The starting design is a nanobody modelled against ferrous iron transport protein A from the TACK group of archaea.

Target: MVEEVVPLSTMPAGSKGIIEQLSGGVGLTRRLMEMGMTAGTQVEVIRNDMGPIVVKTRGITIAIGRGMANHILVRKIM

Starting design: QVQLQESGGGLVQAGGSLRLSCAASGSIPSNYSLTWYRQAPGKQREWVATMNSNGHKAYASSVEGRFTLSRDNAKNTVYLQMNSLKPEDTAVYYCNLYTRSASYWGQGTQVTVSS

Structure prediction before any mutation:
Amino acid sequence: MVEEVVPLSTMPAGSKGIIEQLSGGVGLTRRLMEMGMTAGTQVEVIRNDMGPIVVKTRGITIAIGRGMANHILVRKIM
Amino acid sequence: QVQLQESGGGLVQAGGSLRLSCAASGSIPSNYSLTWYRQAPGKQREWVATMNSNGHKAYASSVEGRFTLSRDNAKNTVYLQMNSLKPEDTAVYYCNLYTRSASYWGQGTQVTVSS
């Protein structure tokens, strides 16, 4: 089931979604794209506790700071 | 299973305030996000604000500074304090609880802001 969008920074560990859009300015958006965080990309949240958000995408695991993650809007999937 | 009950909607004049409640009952997982969405007639449902189980909060730019999330863990209830309301805030407000394995929706509560 496809749900509405939320910021990546608020997704619980174990949840999955598809990146819908990036909401920051040009520089932030370019940085996120260089990390592979582009619209249509599936992400799985591995850890979202007190520190950076750890996600798995396209077979690799990356850590994203909360500030950046607030600008990644993800459509939740089940 | 989780059940969600929204309350606190109503009719208010522009500039006024309302507090919405989303009370959760049932087997609530420890790791979740609770989200408020809203939908005005003829428009797509839009994201308003989210609080995760760790207490992290995020707000849509259209409501930031005016709306505030808070939580009462003893009552399993998340609140949306809506201040400085505008006619464009008129909508049915829905709460959603999202976990790794399931998504739950409340029935919605109508908020109407008159000019």

Residues are numbered sequentially along each chain, not by an antibody scheme. The binder's CDR1 lies by target Pro12 and Ala13, CDR2 by Thr10, Asn48 and Arg66, and CDR3 by Ser15, Lys76 and Met78. Its framework covers target Glu4 and Pro7.

All structures and binding outcomes here are computed, not measured. Each trial mutates the working design, the best so far, and is compared with it.

## Trial 1

Problem: Estimate whether N31E+Y98N improves, impairs or maintains binding.

Solution: It likely impairs it. Binder Asn31 originally touches target Pro12 and hydrogen-bonds to the Ala13 backbone, while Tyr98 lies against target Pro12, Ser15, Lys76 and Met78. The variant has no reliable pose, and either mutation could be responsible.

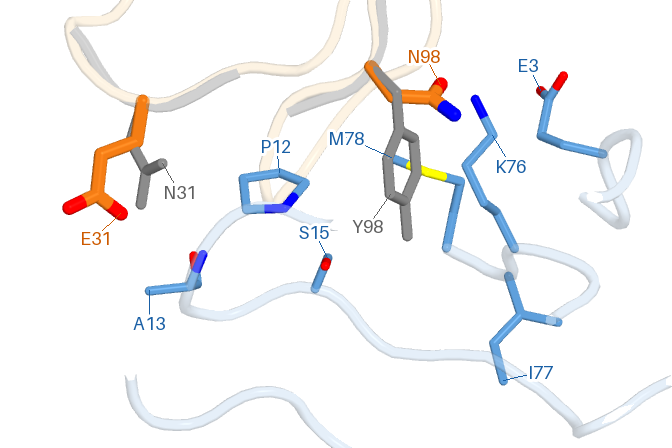
N31E+Y98N overlaid on the earlier pose near target Pro12, Ala13 and Lys76, with old side chains gray, new ones orange and target residues blue. In every panel, a dashed line is a polar contact in that particular model; some don't hold up in repeat predictions, and the text doesn't count them.

## Trial 2

Problem: Does N31T make this a weaker binder?

Solution: Yes, it is predicted weaker, with no dependable pose. Threonine branches close to the backbone and may not reproduce asparagine's hydrogen bond to target Ala13.

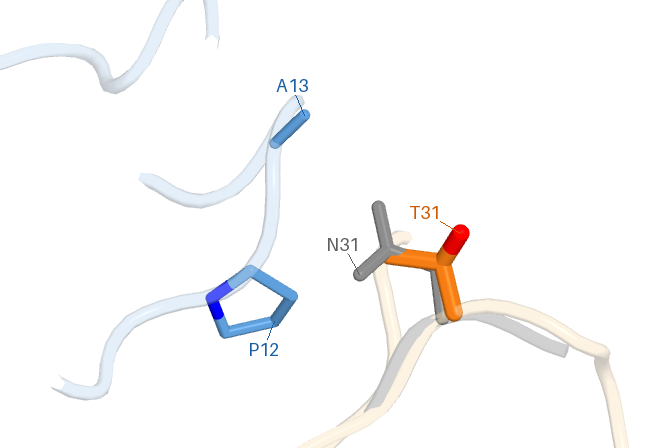
N31T beside target Pro12 and Ala13.

## Trial 3

Problem: Y98M would impair recognition of the target. True?

Solution: True, as predicted. Binder Tyr98 combines broad packing with hydrogen bonds to the target's Lys16 and Ile77 backbone. Flexible methionine leaves the pose uncertain, perhaps because it lacks a flat ring.

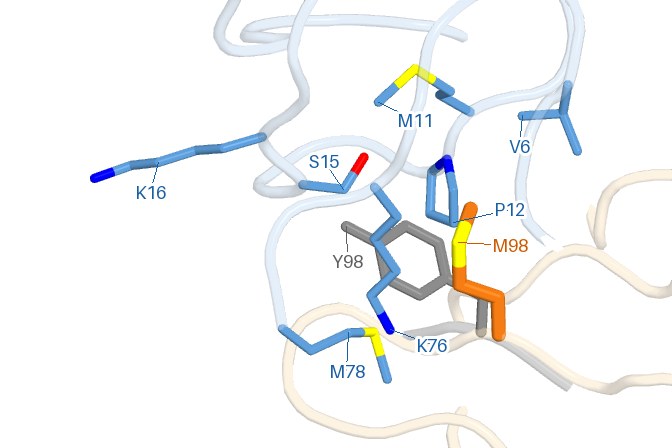
Y98M among target Pro12, Ser15, Lys76 and Met78.

## Trial 4

Problem: Tighter or looser binding after R100K+S101A?

Solution: Neither, really, in the model. Lysine keeps arginine's charge and its contact with target Gly14, and alanine, like serine, only grazes target Met78. The starting design stays.

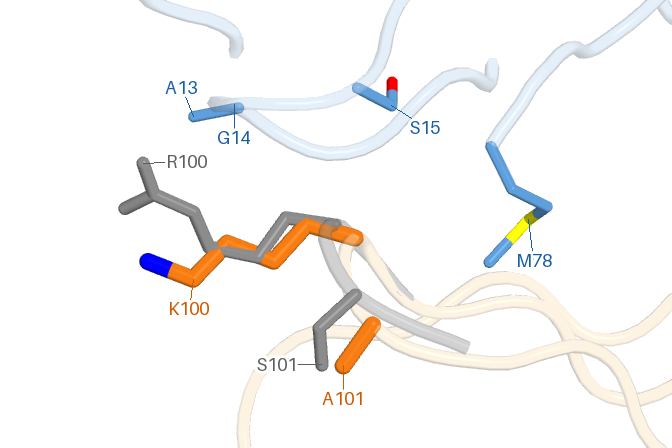
R100K+S101A near target Gly14 and Met78.

## Trial 5

Problem: Estimate how N31Y+N52Q affects binding.

Solution: It likely impairs it, and no clear pose emerges. Both side chains grow, replacing binder Asn31, which bonds to target Ala13, and Asn52, which skims target Ser9, Thr10 and Asn48. Crowding is one possible cause.

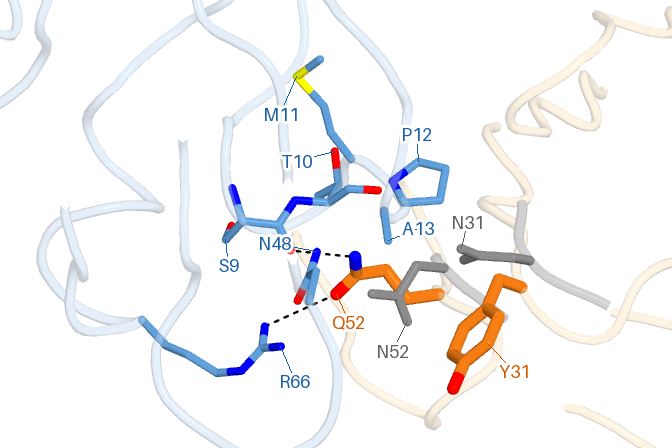
N31Y+N52Q near target Thr10, Pro12, Ala13 and Asn48.

## Trial 6

Problem: Does N54T+R100A weaken binding?

Solution: No, it is predicted stronger, and this becomes the working design. Binder position 54 trades a hydrogen bond to the target's Asn48 backbone for a faint touch on Asp49. Ala100 still meets target Gly14, so a long, charged side chain seems unnecessary there. These contacts do not explain the gain.

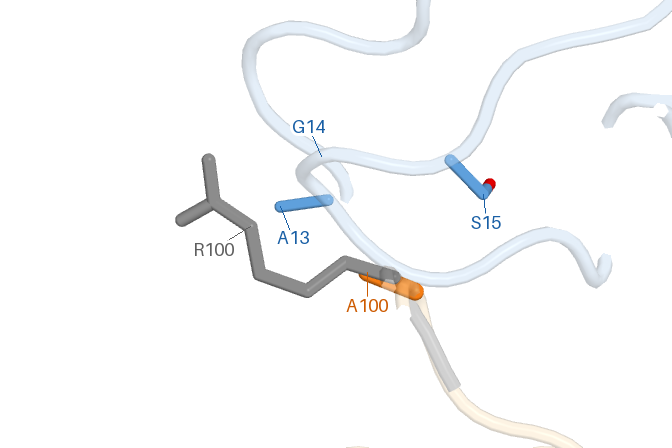
R100A beside target Gly14.

## Trial 7

Problem: N52E+S101G would impair recognition. True?

Solution: True, and the predicted loss is large, with no settled pose. Binder Asn52 rests on target Thr10, where a charge may be unwelcome. Alternatively, glycine may loosen CDR3 near target Met78.

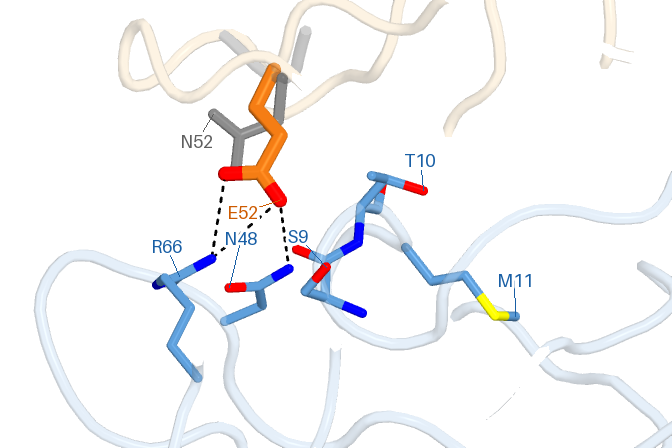
N52E near target Thr10, Asn48 and Arg66.

## Trial 8

Problem: Tighter or looser after H56Y+Y98F?

Solution: Tighter, by prediction, and both mutations are kept. Binder His56 hydrogen-bonds to and lies against target Arg66. The longer tyrosine keeps that packing, adds target Ser9 and Thr10, and bonds to Asn70 instead.

Tyr98 by now packs only against target Pro12 and Lys76, whereas phenylalanine also reaches Ser15 and Met78. The hydroxyl appears dispensable, though either mutation could supply the gain.

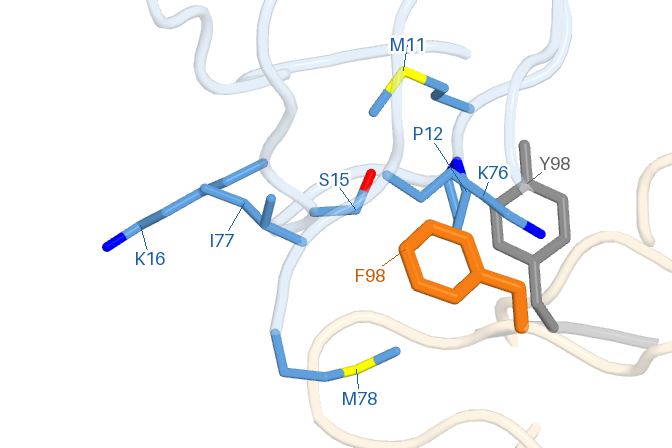
Y98F among target Pro12, Ser15, Lys76 and Met78.

## Trial 9

Problem: Estimate the effect of Y32W+S33V on binding.

Solution: It likely impairs it severely, leaving no trustworthy pose. Binder Tyr32 and Ser33 only brush target Pro12, with Ser33 also near Thr10. A bulkier ring or a branched side chain might distort CDR1.

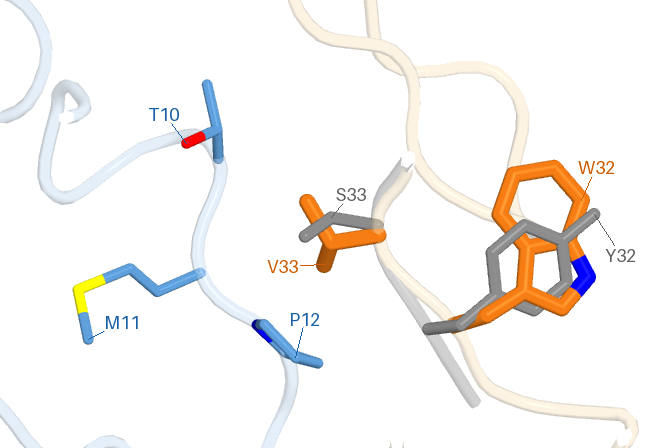
Y32W+S33V overlaid on the earlier pose by target Thr10 and Pro12.

## Trial 10

Problem: Does T54D+F98L make this a weaker binder?

Solution: Yes, much weaker in the model, which cannot place it reliably. Leucine removes the ring lying between target Pro12 and Met78, while aspartate puts a negative charge near target Asp49. Either could hurt.

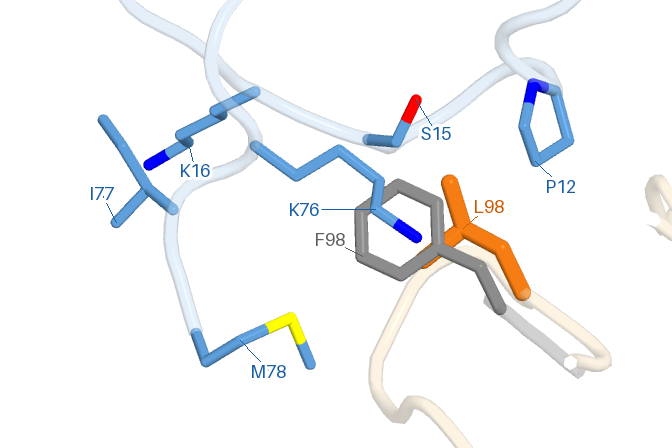
F98L among target Pro12, Lys76 and Met78.

## Trial 11

Problem: T50S+F98H would impair recognition. True?

Solution: True, with a large predicted loss. Binder Ser50 keeps threonine's contact with target Thr10, but His98 holds only Lys76, losing Pro12, Ser15 and Met78. The smaller, polar ring seems a poor fit. New contacts elsewhere, including a hydrogen bond from binder Ser33 to the target's Thr10 backbone, do not compensate.

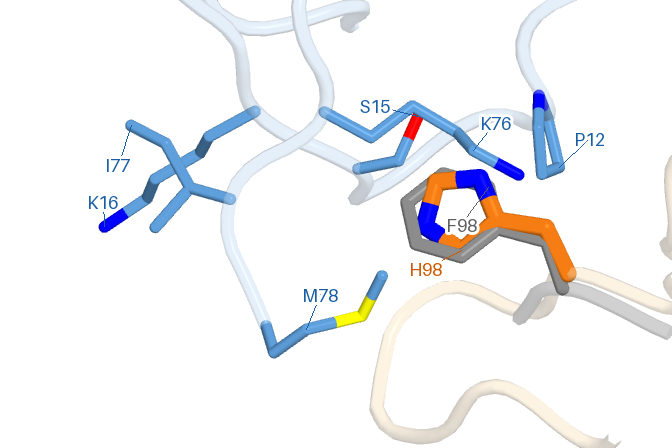
F98H among target Pro12, Ser15, Lys76 and Met78.

## Trial 12

Problem: Tighter or looser after Y56L+S103D?

Solution: Far looser, by prediction, with the pose unresolved. Leucine cannot make the hydrogen bond from binder Tyr56 to target Asn70, and aspartate brings charge to where Ser103 meets the hydrophobic target Met78. Both are plausible costs.

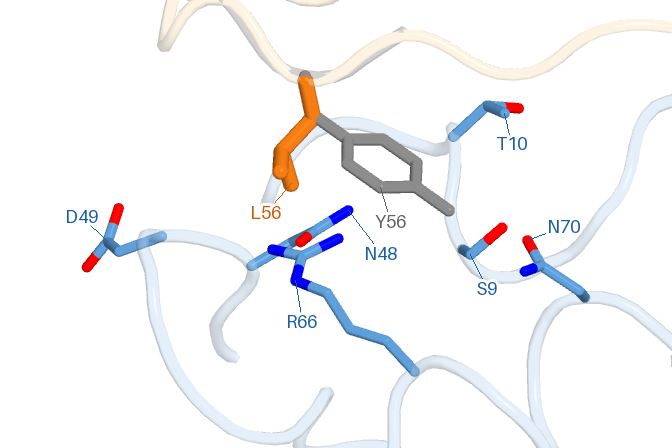
Y56L overlaid on the earlier pose near target Thr10, Arg66 and Asn70.

## Trial 13

Problem: Estimate what S33I+Y56W does to binding.

Solution: It likely impairs it badly, and no convincing pose remains. Tryptophan is wider than tyrosine and lacks the hydroxyl for target Asn70. Isoleucine, like valine earlier, may crowd target Thr10 and Pro12, but neither is tested alone.

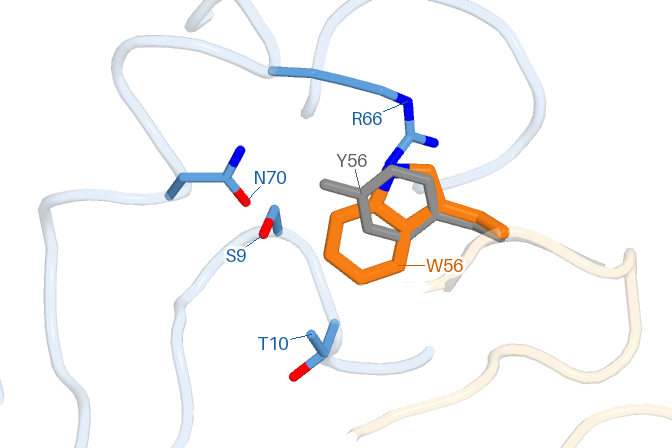
S33I+Y56W, showing Y56W overlaid on the earlier pose near target Arg66 and Asn70.

## Trial 14

Problem: Does Y32H+N52L weaken binding?

Solution: No, it is predicted stronger, and both mutations carry forward. Binder His32, like tyrosine, hardly reaches target Pro12. Leu52 keeps target Thr10 and adds Pro12, whose nonpolar ring may suit it, though its contribution is not isolated. Binder Ser33 also settles against Pro12, while Asn31 loses its bond to target Ala13.

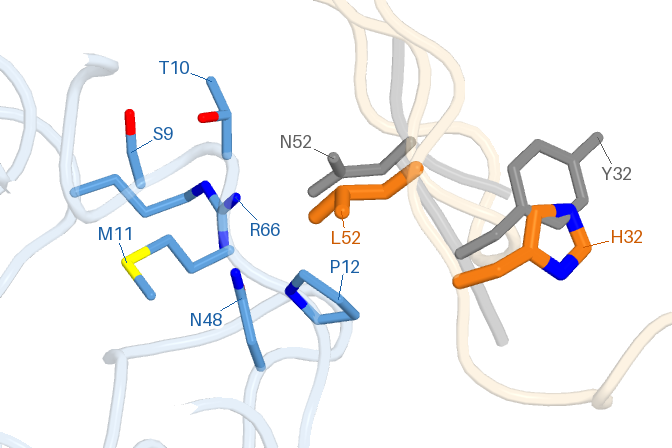
Y32H+N52L near target Thr10 and Pro12.

## Trial 15

Problem: S33N would impair recognition. True?

Solution: Not true; recognition is expected to improve, and the mutation is kept. Asparagine retains serine's packing on target Pro12 and adds a hydrogen bond to the Thr10 backbone, plausibly through its longer reach.

Elsewhere, binder Tyr37 bonds to the target's Val5 backbone, Arg45 meets target Glu4, and Thr35 replaces Trp47 against target Val6. Binder Leu52 lets go of target Thr10.

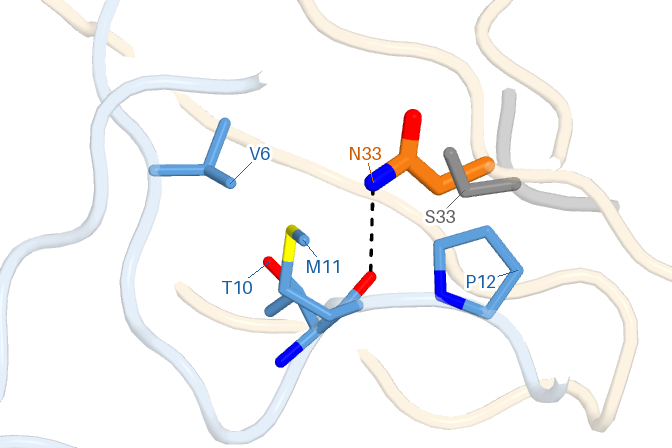
S33N beside target Thr10 and Pro12.

## Trial 16

Problem: Tighter or looser after H32Y+F98T?

Solution: Much looser in the model, with no firm pose. Binder Phe98 now also touches target Met11 and Ile77, and threonine is probably too small to fill that space. Tyr32, at the edge of target Pro12, is tolerated in earlier designs, making F98T the likelier cause.

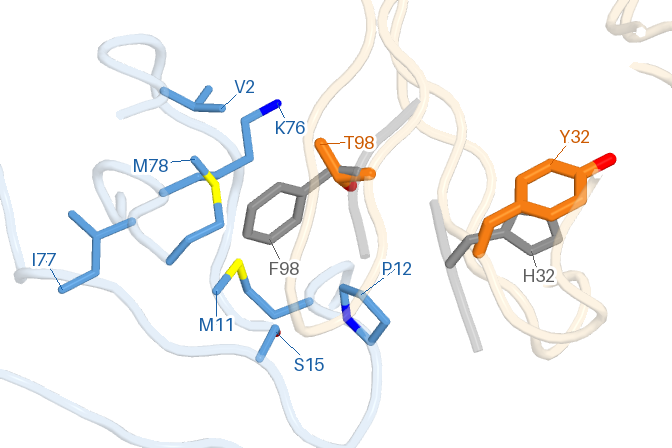
H32Y+F98T overlaid on the earlier pose near target Pro12, Lys76 and Met78.

## Trial 17

Problem: Estimate whether H32I improves, impairs or maintains binding.

Solution: It likely impairs it greatly, and the pose becomes uncertain. Binder His32 scarcely touches target Pro12, so contacts do not account for this. Its ring may help shape CDR1.

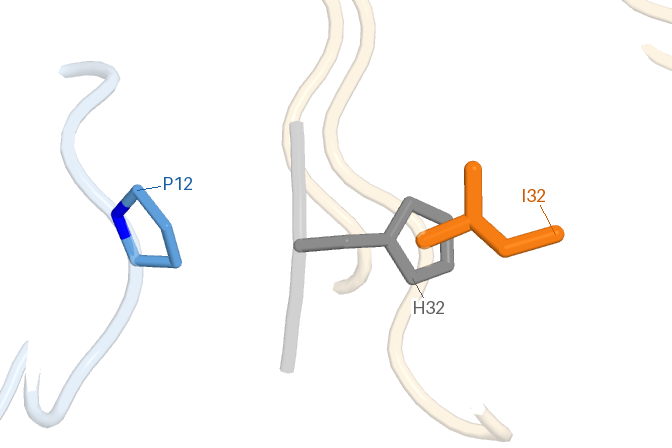
H32I beside target Pro12.

## What the target wants

The best design comes from trial 15 and carries Y32H+S33N+N52L+N54T+H56Y+Y98F+R100A. It has a confidently modelled interface and is predicted to bind far better than the start.

Final design: QVQLQESGGGLVQAGGSLRLSCAASGSIPSNHNLTWYRQAPGKQREWVATMLSTGYKAYASSVEGRFTLSRDNAKNTVYLQMNSLKPEDTAVYYCNLFTASASYWGQGTQVTVSS

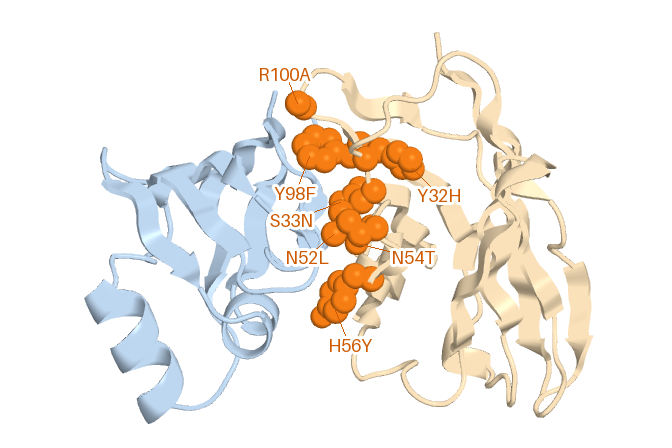
The final complex, with the target pale blue, the binder pale orange and side chains that differ from the start as orange spheres.

The predictions favor phenylalanine at binder position 98, filling the patch around target Pro12, Ser15, Lys76 and Met78. They favor tyrosine at 56, lying on target Arg66 and bonding to Asn70. Asparagine at 33 reaches the target's Thr10 backbone, leucine at 52 covers Pro12, and alanine suffices at 100.

Unmutated binder residues complete the modelled interface: Arg45 forms a salt bridge with target Glu4, Tyr37 and Asn96 bond to Lys76, and Trp47 and Trp105 rest on Pro7 and Glu4.

The predictions argue against smaller or non-aromatic residues at 98, threonine at 31 and isoleucine at 32. With less certainty, since these appear only in paired mutations, they also disfavor valine or isoleucine at 33, leucine or tryptophan at 56, and acidic residues at 31, 52, 54 or 103.